The target is an Arm DNA-binding domain-containing protein from Bacteroidales.

Target sequence: MATFKAIVLKTEKHLKQDGTTNIKIRIYHNGSTQYIATKHYIEPNLLLNSGNITETAPFAEKLNFDLTNTIQEFRSVVIGLGTKRLSLMSCIEVKDHISAAMEPEYEFIDFVNYSQKIIEKTKKRENI

Starting minibinder sequence: NYSVEEIEEILKRYKKYFKSDEDYEDAKDFLMDLVRMRALQGKDANVLSKEEMEDLLQFIGKLVKPEGKEELKKALRGQ

Modelled complex:
């Protein structure tokens, strides 16, 4: 089963000049880890190891609410796949599925342009 | 099936074998996320399946010091 947690990456290369870093959702599935960036930035020490923002941080209640809602959306997407299909997916495939489901044009992308083979073979196009 | 309460007790008993307190808390957070997923699916949240236990063991394997790894895994599987 896929699991989710809000985290920050601790290396200095992820730290902005104002001392904040991007909050990511860690996806763990089938022995592998993937990350989805949120739109939120925080000083690393204000994100507790639990994935909760300390109550003393500015806008802590709103940020915690937004992170919880994001994780619940990811859980709902994964539950919608069903246990059998999920067990056959890699962590990268789970990440890609969640990312597509969060986009307004998921059905368009899935129907018109999405192909497992073509997407894998056209990774150069995704760099644009 | 594996009891979540017993898993929590075993993780606490073997806390000293985790590489850090942060890794111990991460193992607990992973367990609780498995429990939340079961609850959302309408399953019994007091237990894990065999597959979910193996997911937990795989995840915690990199969180535990080498000298405690096999002992912790044996304790978790032996409930």
């Amino acid at each position: 089963m896929a699991t989710f947690k809000a985290i920050v990456l601790k290396t200095e290369k992820h730290l902005k000049q104002d001392g904040t870093t991007n909050i990511k959702i860690r996806i763990y599935h089938n022995g592998s880890t993937q990350y989805i960036a949120t739109k939120h930035y925080i000083e690393p020490n204000l994100l507790l190891n639990s994935g909760n923002i300390t109550e003393t941080a500015p806008f802590a209640e709103k940020l915690n609410f937004d992170l919880t809602n994001t994780i619940q959306e990811f859980r709902s997407v994964v539950i919608g796949l069903g246990t059998k299909r999920l067990s056959l997916m890699s962590c990268i495939e789970v990440k890609d599925h969640i990312s597509a489901a969060m986009e307004p044009e998921y059905e368009f992308i899935d129907f018109v342009n999405y192909s497992q083979k073509i997407i894998e073979k056209t990774k150069k196009r995704e760099n644009i | 099936n594996y009891s979540v309460e017993e898993i929590e007790e075993i993780l606490k008993r073997y806390k000293k074998y985790f590489k850090s307190d942060e890794d111990y808390e991460d193992a607990k957070d992973f367990l609780m996320d498995l429990v939340r997923m079961r609850a959302l699916q309408g399953k019994d949240a007091n237990v894990l399946s065999k597959e979910e236990m193996e997911d937990l063991l795989q995840f915690i394997g990199k969180l535990v010091k080498p000298e405690g790894k096999e002992e912790l895994k044996k304790a978790l599987r032996g409930q």

All structures and outcomes here are computational predictions, not experimental measurements.

## Variant 1

Does D55->Y make the starting design, our first template, a better binder? No, it is predicted to be much worse. Like the aspartate, this helix 3 tyrosine hydrogen-bonds to the backbone of target M1, and it adds packing there. Elsewhere, however, binder E22 loses its hydrogen bond to target N49, and binder M37 leaves target V78. The bulky ring may disturb the wider fit.

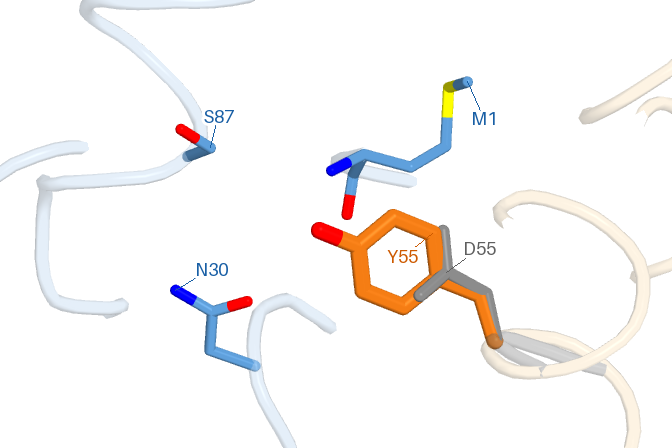
D55->Y near target M1, N30 and S87, with the old binder laid onto the new pose, the old side chain gray, the new one orange and target residues blue. The close-ups each come from a single predicted structure, whose polar contacts are dashed; the text follows the consensus of the predictions, so the two can differ.

## Variant 2

Do D26->S and Q58->G weaken or strengthen the association? They are predicted to weaken it greatly, leaving no reliable pose. In the template, D26 on helix 2 forms salt bridges with target K5 and R26, while Q58 on helix 3 hydrogen-bonds to the backbone of target G31. Serine lacks the charge and glycine the side chain, so either loss could matter.

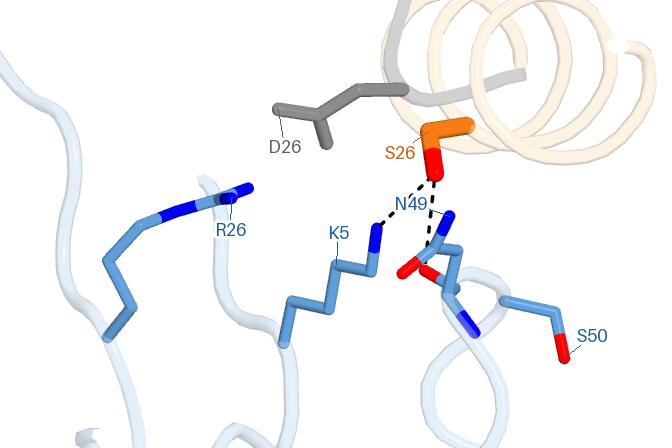
D26->S beside target K5, R26 and N49.

## Variant 3

Would M37->L with L40->D strengthen the binder's grip? No, the predicted grip is far weaker and the placement uncertain. Both helix 2 residues originally rest against target R75 and I79, with M37 also reaching M1 and V78. A branched leucine may fit less well, and aspartate puts charge beside a hydrophobic surface.

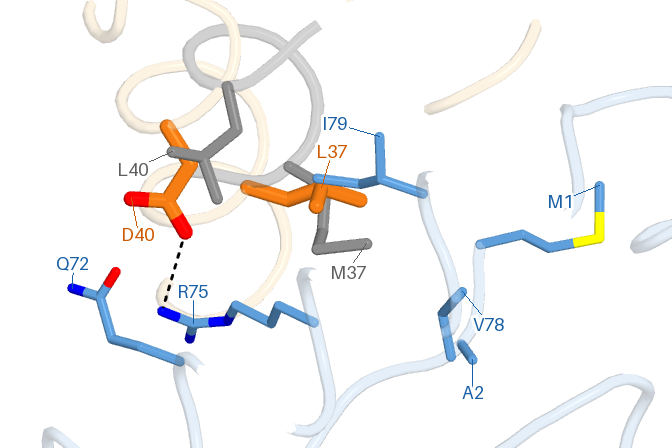
M37->L and L40->D near target M1, R75, V78 and I79.

## Variant 4

Is the variant with D33->E and E52->D a stronger or weaker binder than the template? Much stronger, by prediction, and it becomes the template. On helix 2, E33 keeps the aspartate's contact with target T3, salt bridge to R75 and hydrogen bond to the F4 backbone, and now packs against F4 too. On helix 3, D52 grazes target M1, where E52 had no steady partner. Glutamate's extra reach at 33 is a plausible cause, though neither mutation is tested alone.

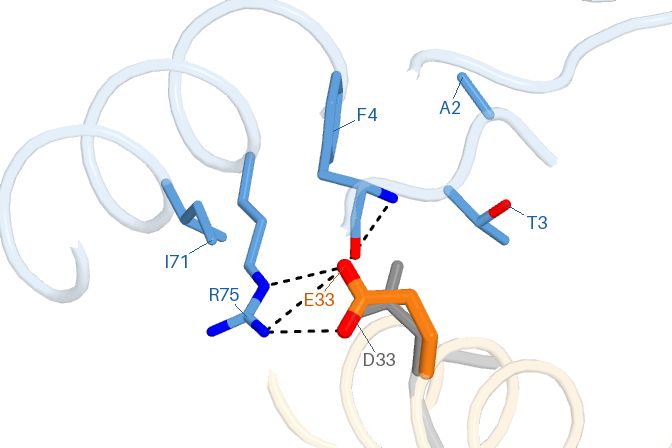
D33->E among target T3, F4 and R75.

## Variant 5

How does L34->E alter the interaction? The predicted interaction is essentially unaltered, and the template stays. Leucine on helix 2 lies against target T3, which glutamate only brushes, suggesting that this contact contributes little.

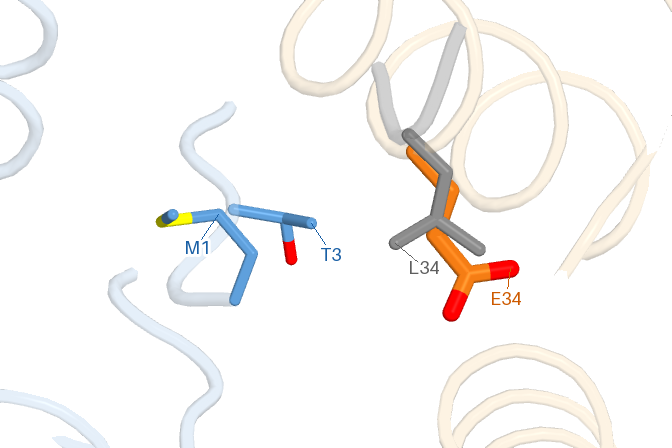
L34->E near target M1 and T3.

## Variant 6

Do E33->L and F59->Y make a better binder? No, a far worse one is predicted, with no dependable pose. Leucine cannot reproduce E33's salt bridge to target R75 or its hydrogen bond to the F4 backbone. Tyrosine adds a hydroxyl where F59, on helix 3, meets target R26 and Y28. Either change could be responsible.

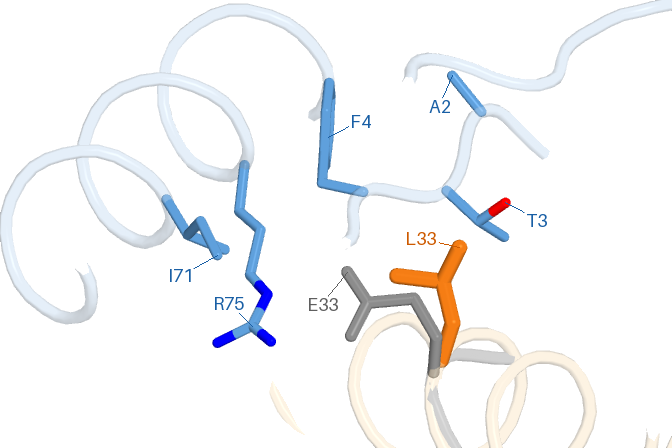
E33->L near target T3, F4 and R75, laid onto the earlier design's pose.

## Variant 7

Do Q41->I and Q58->M weaken or strengthen the association? Neither, in the prediction, so the template stands. I41, on helix 2, still touches target I79 but gives up glutamine's hydrogen bond to T83. M58 likewise keeps contact with target G31 without the hydrogen bond. Binder F59 gains a backbone hydrogen bond to target Y28, so the lost bonds appear dispensable or compensated.

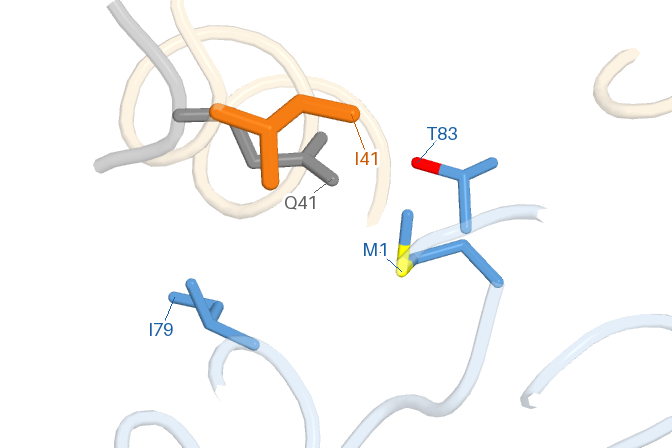
Q41->I near target M1, I79 and T83.

## Variant 8

Would E25->P with D26->F strengthen the grip? No, predicted binding falls sharply and no pose is trustworthy. E25 only skims target N49, but proline may distort helix 2. Phenylalanine, meanwhile, cannot form D26's salt bridges to target K5 and R26.

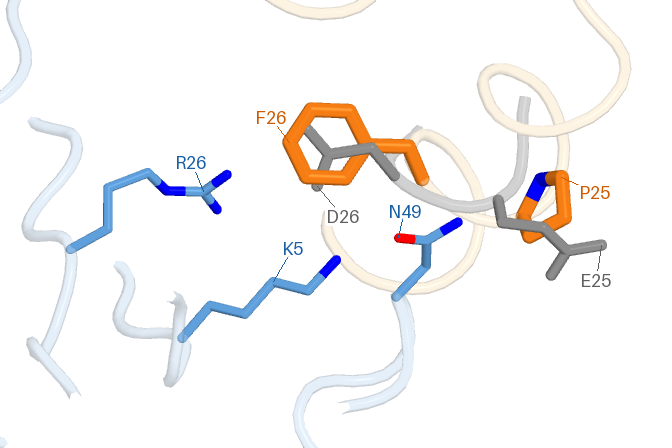
E25->P and D26->F near target K5, R26 and N49.

## Variant 9

Is the variant with F30->Y and D52->P stronger or weaker than the template? It is computed to be much weaker. Y30, on helix 2, sits against target T3 and Y28 just as phenylalanine does. P52 loses a faint contact with target M1, while binder L34 gains one. These small differences do not explain the drop; a crowded hydroxyl or a proline disturbing helix 3 might.

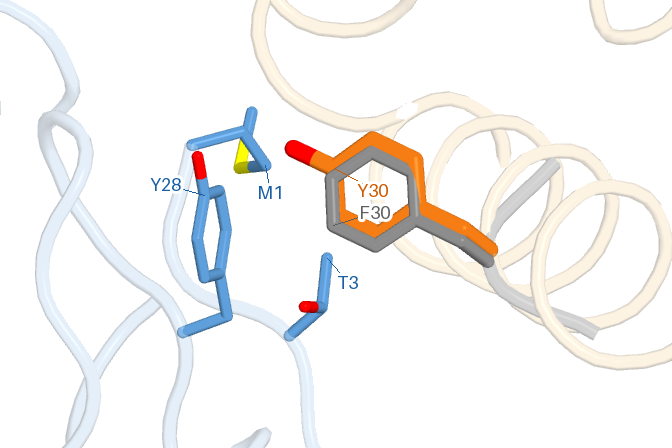
F30->Y near target M1, T3 and Y28.

## Variant 10

How do E22->Y and D26->E alter the interaction? The modelled interaction is greatly diminished. Y22, on helix 2, still packs against target N49 but loses the backbone hydrogen bond there. E26 retains the salt bridges to target K5 and R26, so keeping those is not enough. The lost bond or the longer acid's geometry may be the cost.

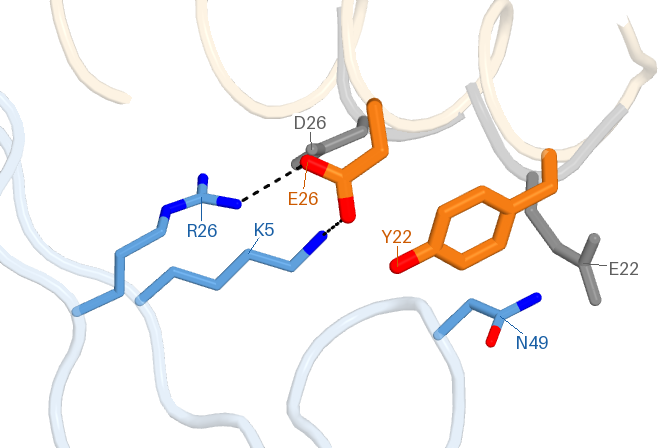
E22->Y and D26->E beside target K5, R26 and N49.

## Variant 11

Do E33->V and L40->W make a better binder? No, the prediction is far worse and gives no clear placement. Valine removes the acid that links target R75 and the F4 backbone, and it suits helices poorly. Tryptophan may also be too large for leucine's place against target R75 and I79.

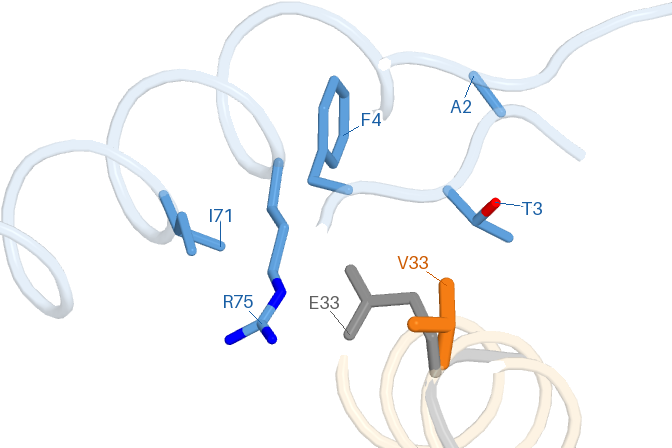
E33->V near target T3, F4 and R75, laid onto the earlier design's pose.

## Variant 12

Does D55->L weaken or strengthen the association? It is predicted to weaken it greatly. Leucine trades the hydrogen bond to target M1's backbone for packing, and binder Q58 stops packing on target G31. Since tyrosine kept an M1 bond and also fared badly, aspartate's small size or charge probably matters beyond that bond.

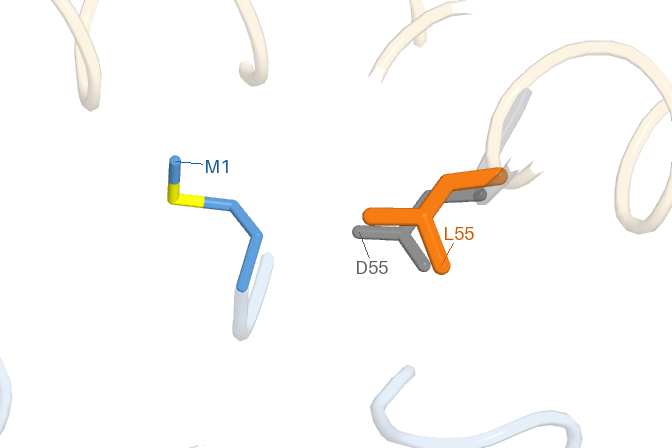
D55->L beside target M1.

## Variant 13

Would F30->T strengthen the grip? Yes, it strengthens predicted binding and is carried into the template. Threonine gives up the ring's packing against target T3 and Y28, only lightly touching T3 and R26. Yet binder D52 gains a hydrogen bond to target M1's backbone, and binder F59 a backbone hydrogen bond to target Y28. Removing bulk may let helix 3 settle more closely.

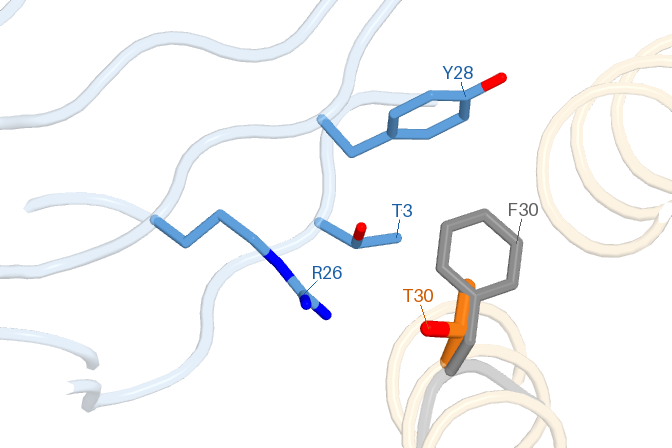
F30->T near target T3, R26 and Y28.

## Variant 14

Is the variant with E33->Q and F59->W stronger or weaker than the template? Far weaker, by prediction, with the pose unresolved. Glutamine has glutamate's shape but cannot form the salt bridge to target R75. Tryptophan may overfill F59's place against target R26 and Y28. The two effects cannot be separated.

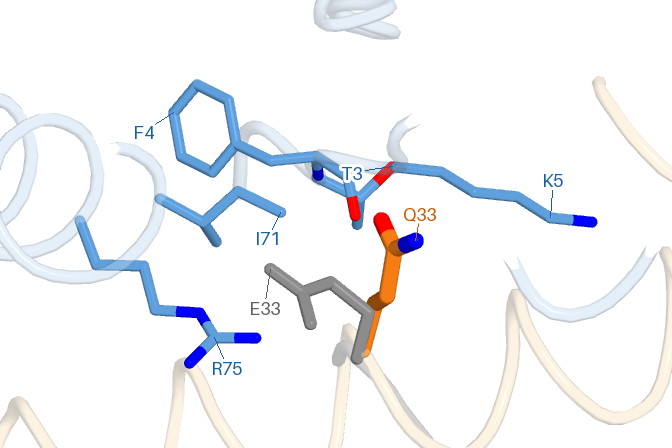
E33->Q near target T3, F4 and R75, laid onto the earlier design's pose.

## Variant 15

How do D29->E and M37->F alter the interaction? The computed interaction is much diminished, and no convincing pose emerges. Lengthening D29, on helix 2, may misalign its salt bridge to target K5. A rigid ring at 37 may not fit among target M1, R75, V78 and I79 as flexible methionine does.

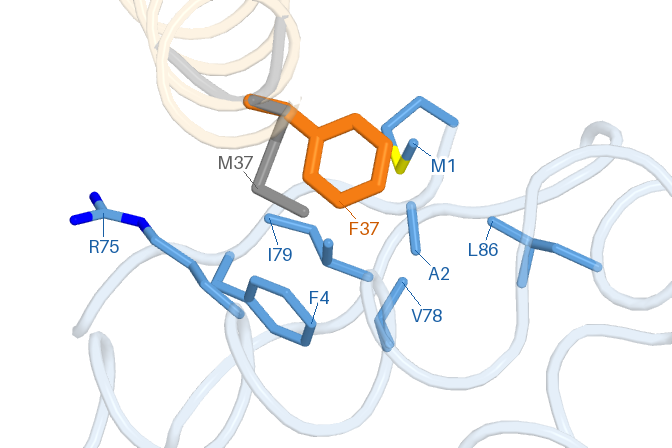
M37->F among target M1, R75, V78 and I79, laid onto the earlier design's pose.

## Variant 16

Do D26->Q and R36->Q make a better binder? No, a much worse one is expected. Q36, on helix 2, keeps contact with target R75 without arginine's like charge. But Q26 loses the salt bridges to target K5 and R26, meeting T3 and Y28 instead. The pose shifts, and binder E22 and E33 lose their hydrogen bonds to target N49 and F4. Binder D29 picks up target R26, apparently without making up the loss.

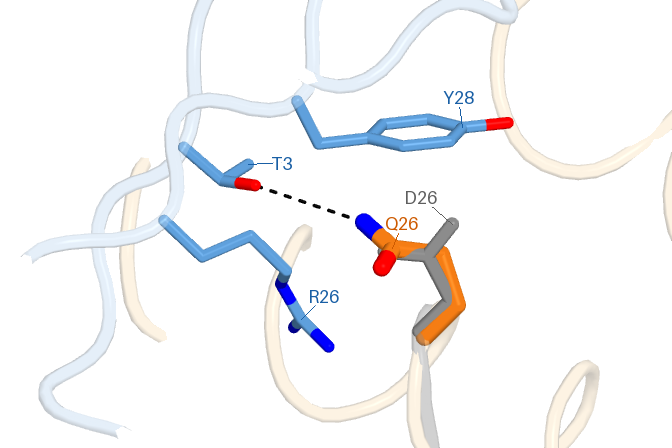
D26->Q near target T3, R26 and Y28, with the old binder laid onto the new pose.

## Variant 17

Do Q41->Y and F59->E weaken or strengthen the association? They weaken it greatly in the model. Y41 spreads beyond target I79 and T83 to M1, G82, L86 and the V78 backbone. E59 hydrogen-bonds to the backbone of target G31 and S32, but loses F59's packing on R26 and backbone bond to Y28. The pose shifts, and binder D52 lets go of target M1. Broader contact need not mean a better fit.

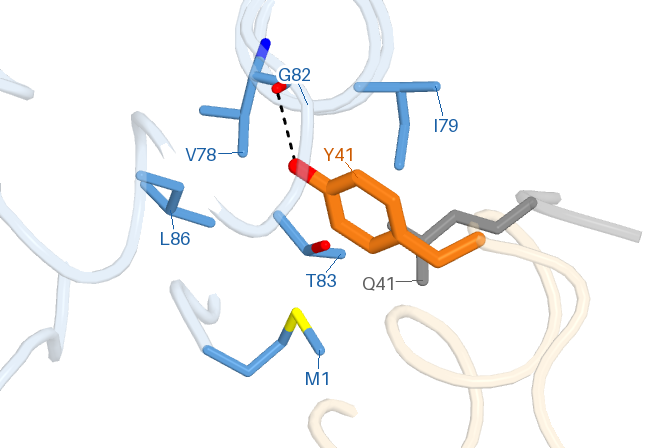
Q41->Y among target M1, V78, I79, G82, T83 and L86.

## Variant 18

Would Q41->M with G61->A strengthen the grip? Yes, predicted binding improves, and this becomes the template. M41 gives up the hydrogen bond to target T83 but packs across M1, I79, G82 and T83. Nearby contacts rearrange: binder K43 reaches target T83, and binder M37 gains target F4 while leaving I79. Position 61 has no steady target contact either way, though alanine may stabilize helix 3. Both mutations could contribute.

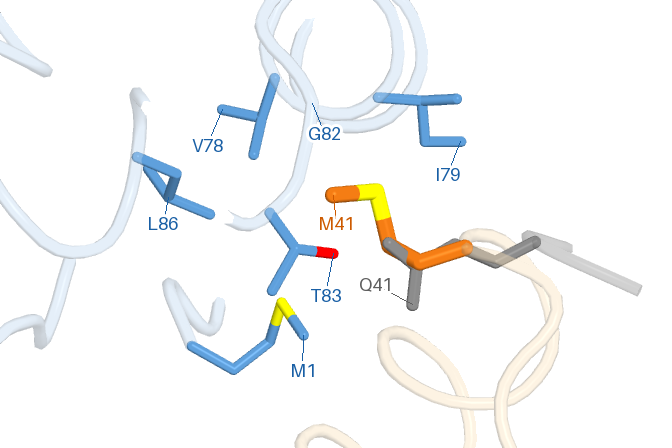
Q41->M among target M1, I79, G82 and T83.

## Variant 19

Is the variant with L34->F and R36->L stronger or weaker than the template? Neither: it is predicted to be about on par and is not kept. F34 adds target Y28 to leucine's contacts with M1 and T3, and L36 packs against target R75 without charge repulsion. Binder E33 loses its hydrogen bond to target F4, perhaps offsetting any gain.

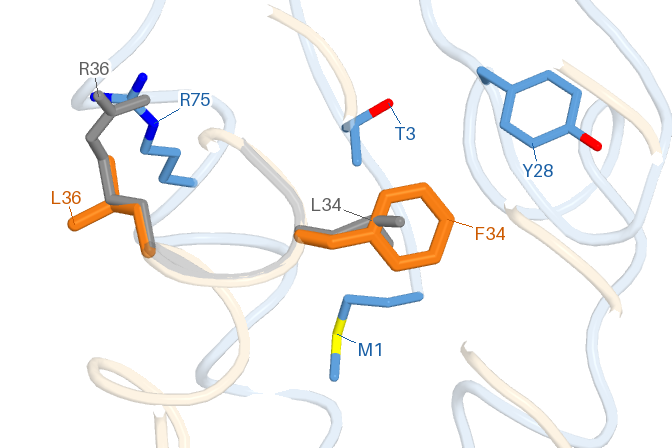
L34->F and R36->L near target M1, T3, Y28 and R75.

## What the target wants

The best design, variant 18, carries F30->T, D33->E, Q41->M, E52->D and G61->A. It is predicted to bind far better than the start, with a confidently modelled interface.

Final sequence: NYSVEEIEEILKRYKKYFKSDEDYEDAKDTLMELVRMRALMGKDANVLSKEDMEDLLQFIAKLVKPEGKEELKKALRGQ

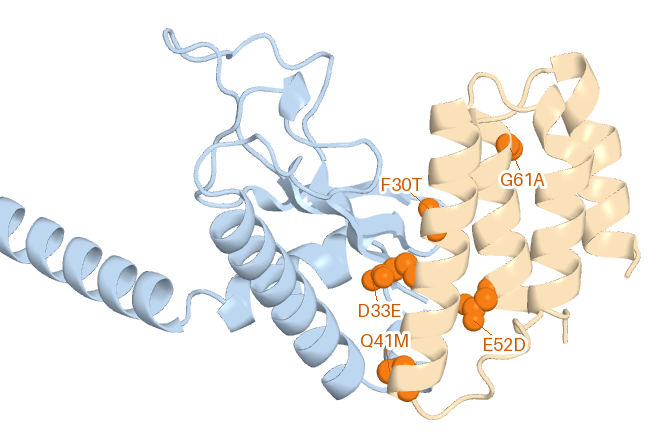
The final complex, with the target pale blue, the binder pale orange and side chains that differ from the start as orange spheres.

The predictions favor acids on helix 2 facing the target's basic residues: D26 against K5 and R26, D29 against K5, and E33 against R75 and the F4 backbone. Beside these, they favor flexible hydrophobic side chains, with binder M37, L40 and M41 covering target M1 and the helix from R75 to T83. At the other end of helix 2, binder E22 holds target N49.

On helix 3, they favor binder F59 against target R26 and Y28, D52 at target M1, and D55, which ends up contacting target Y28, N30 and G31. Binder position 30 does better with a small threonine than with phenylalanine, while 34, 36 and 58 appear more tolerant.

Single mutations argue against large, uncharged side chains at binder position 55. The predictions also disfavor neutralizing 26 or 33, placing prolines in the helices, and adding larger rings at 37, 40 or 59, though these warnings rest on paired mutations and are less certain.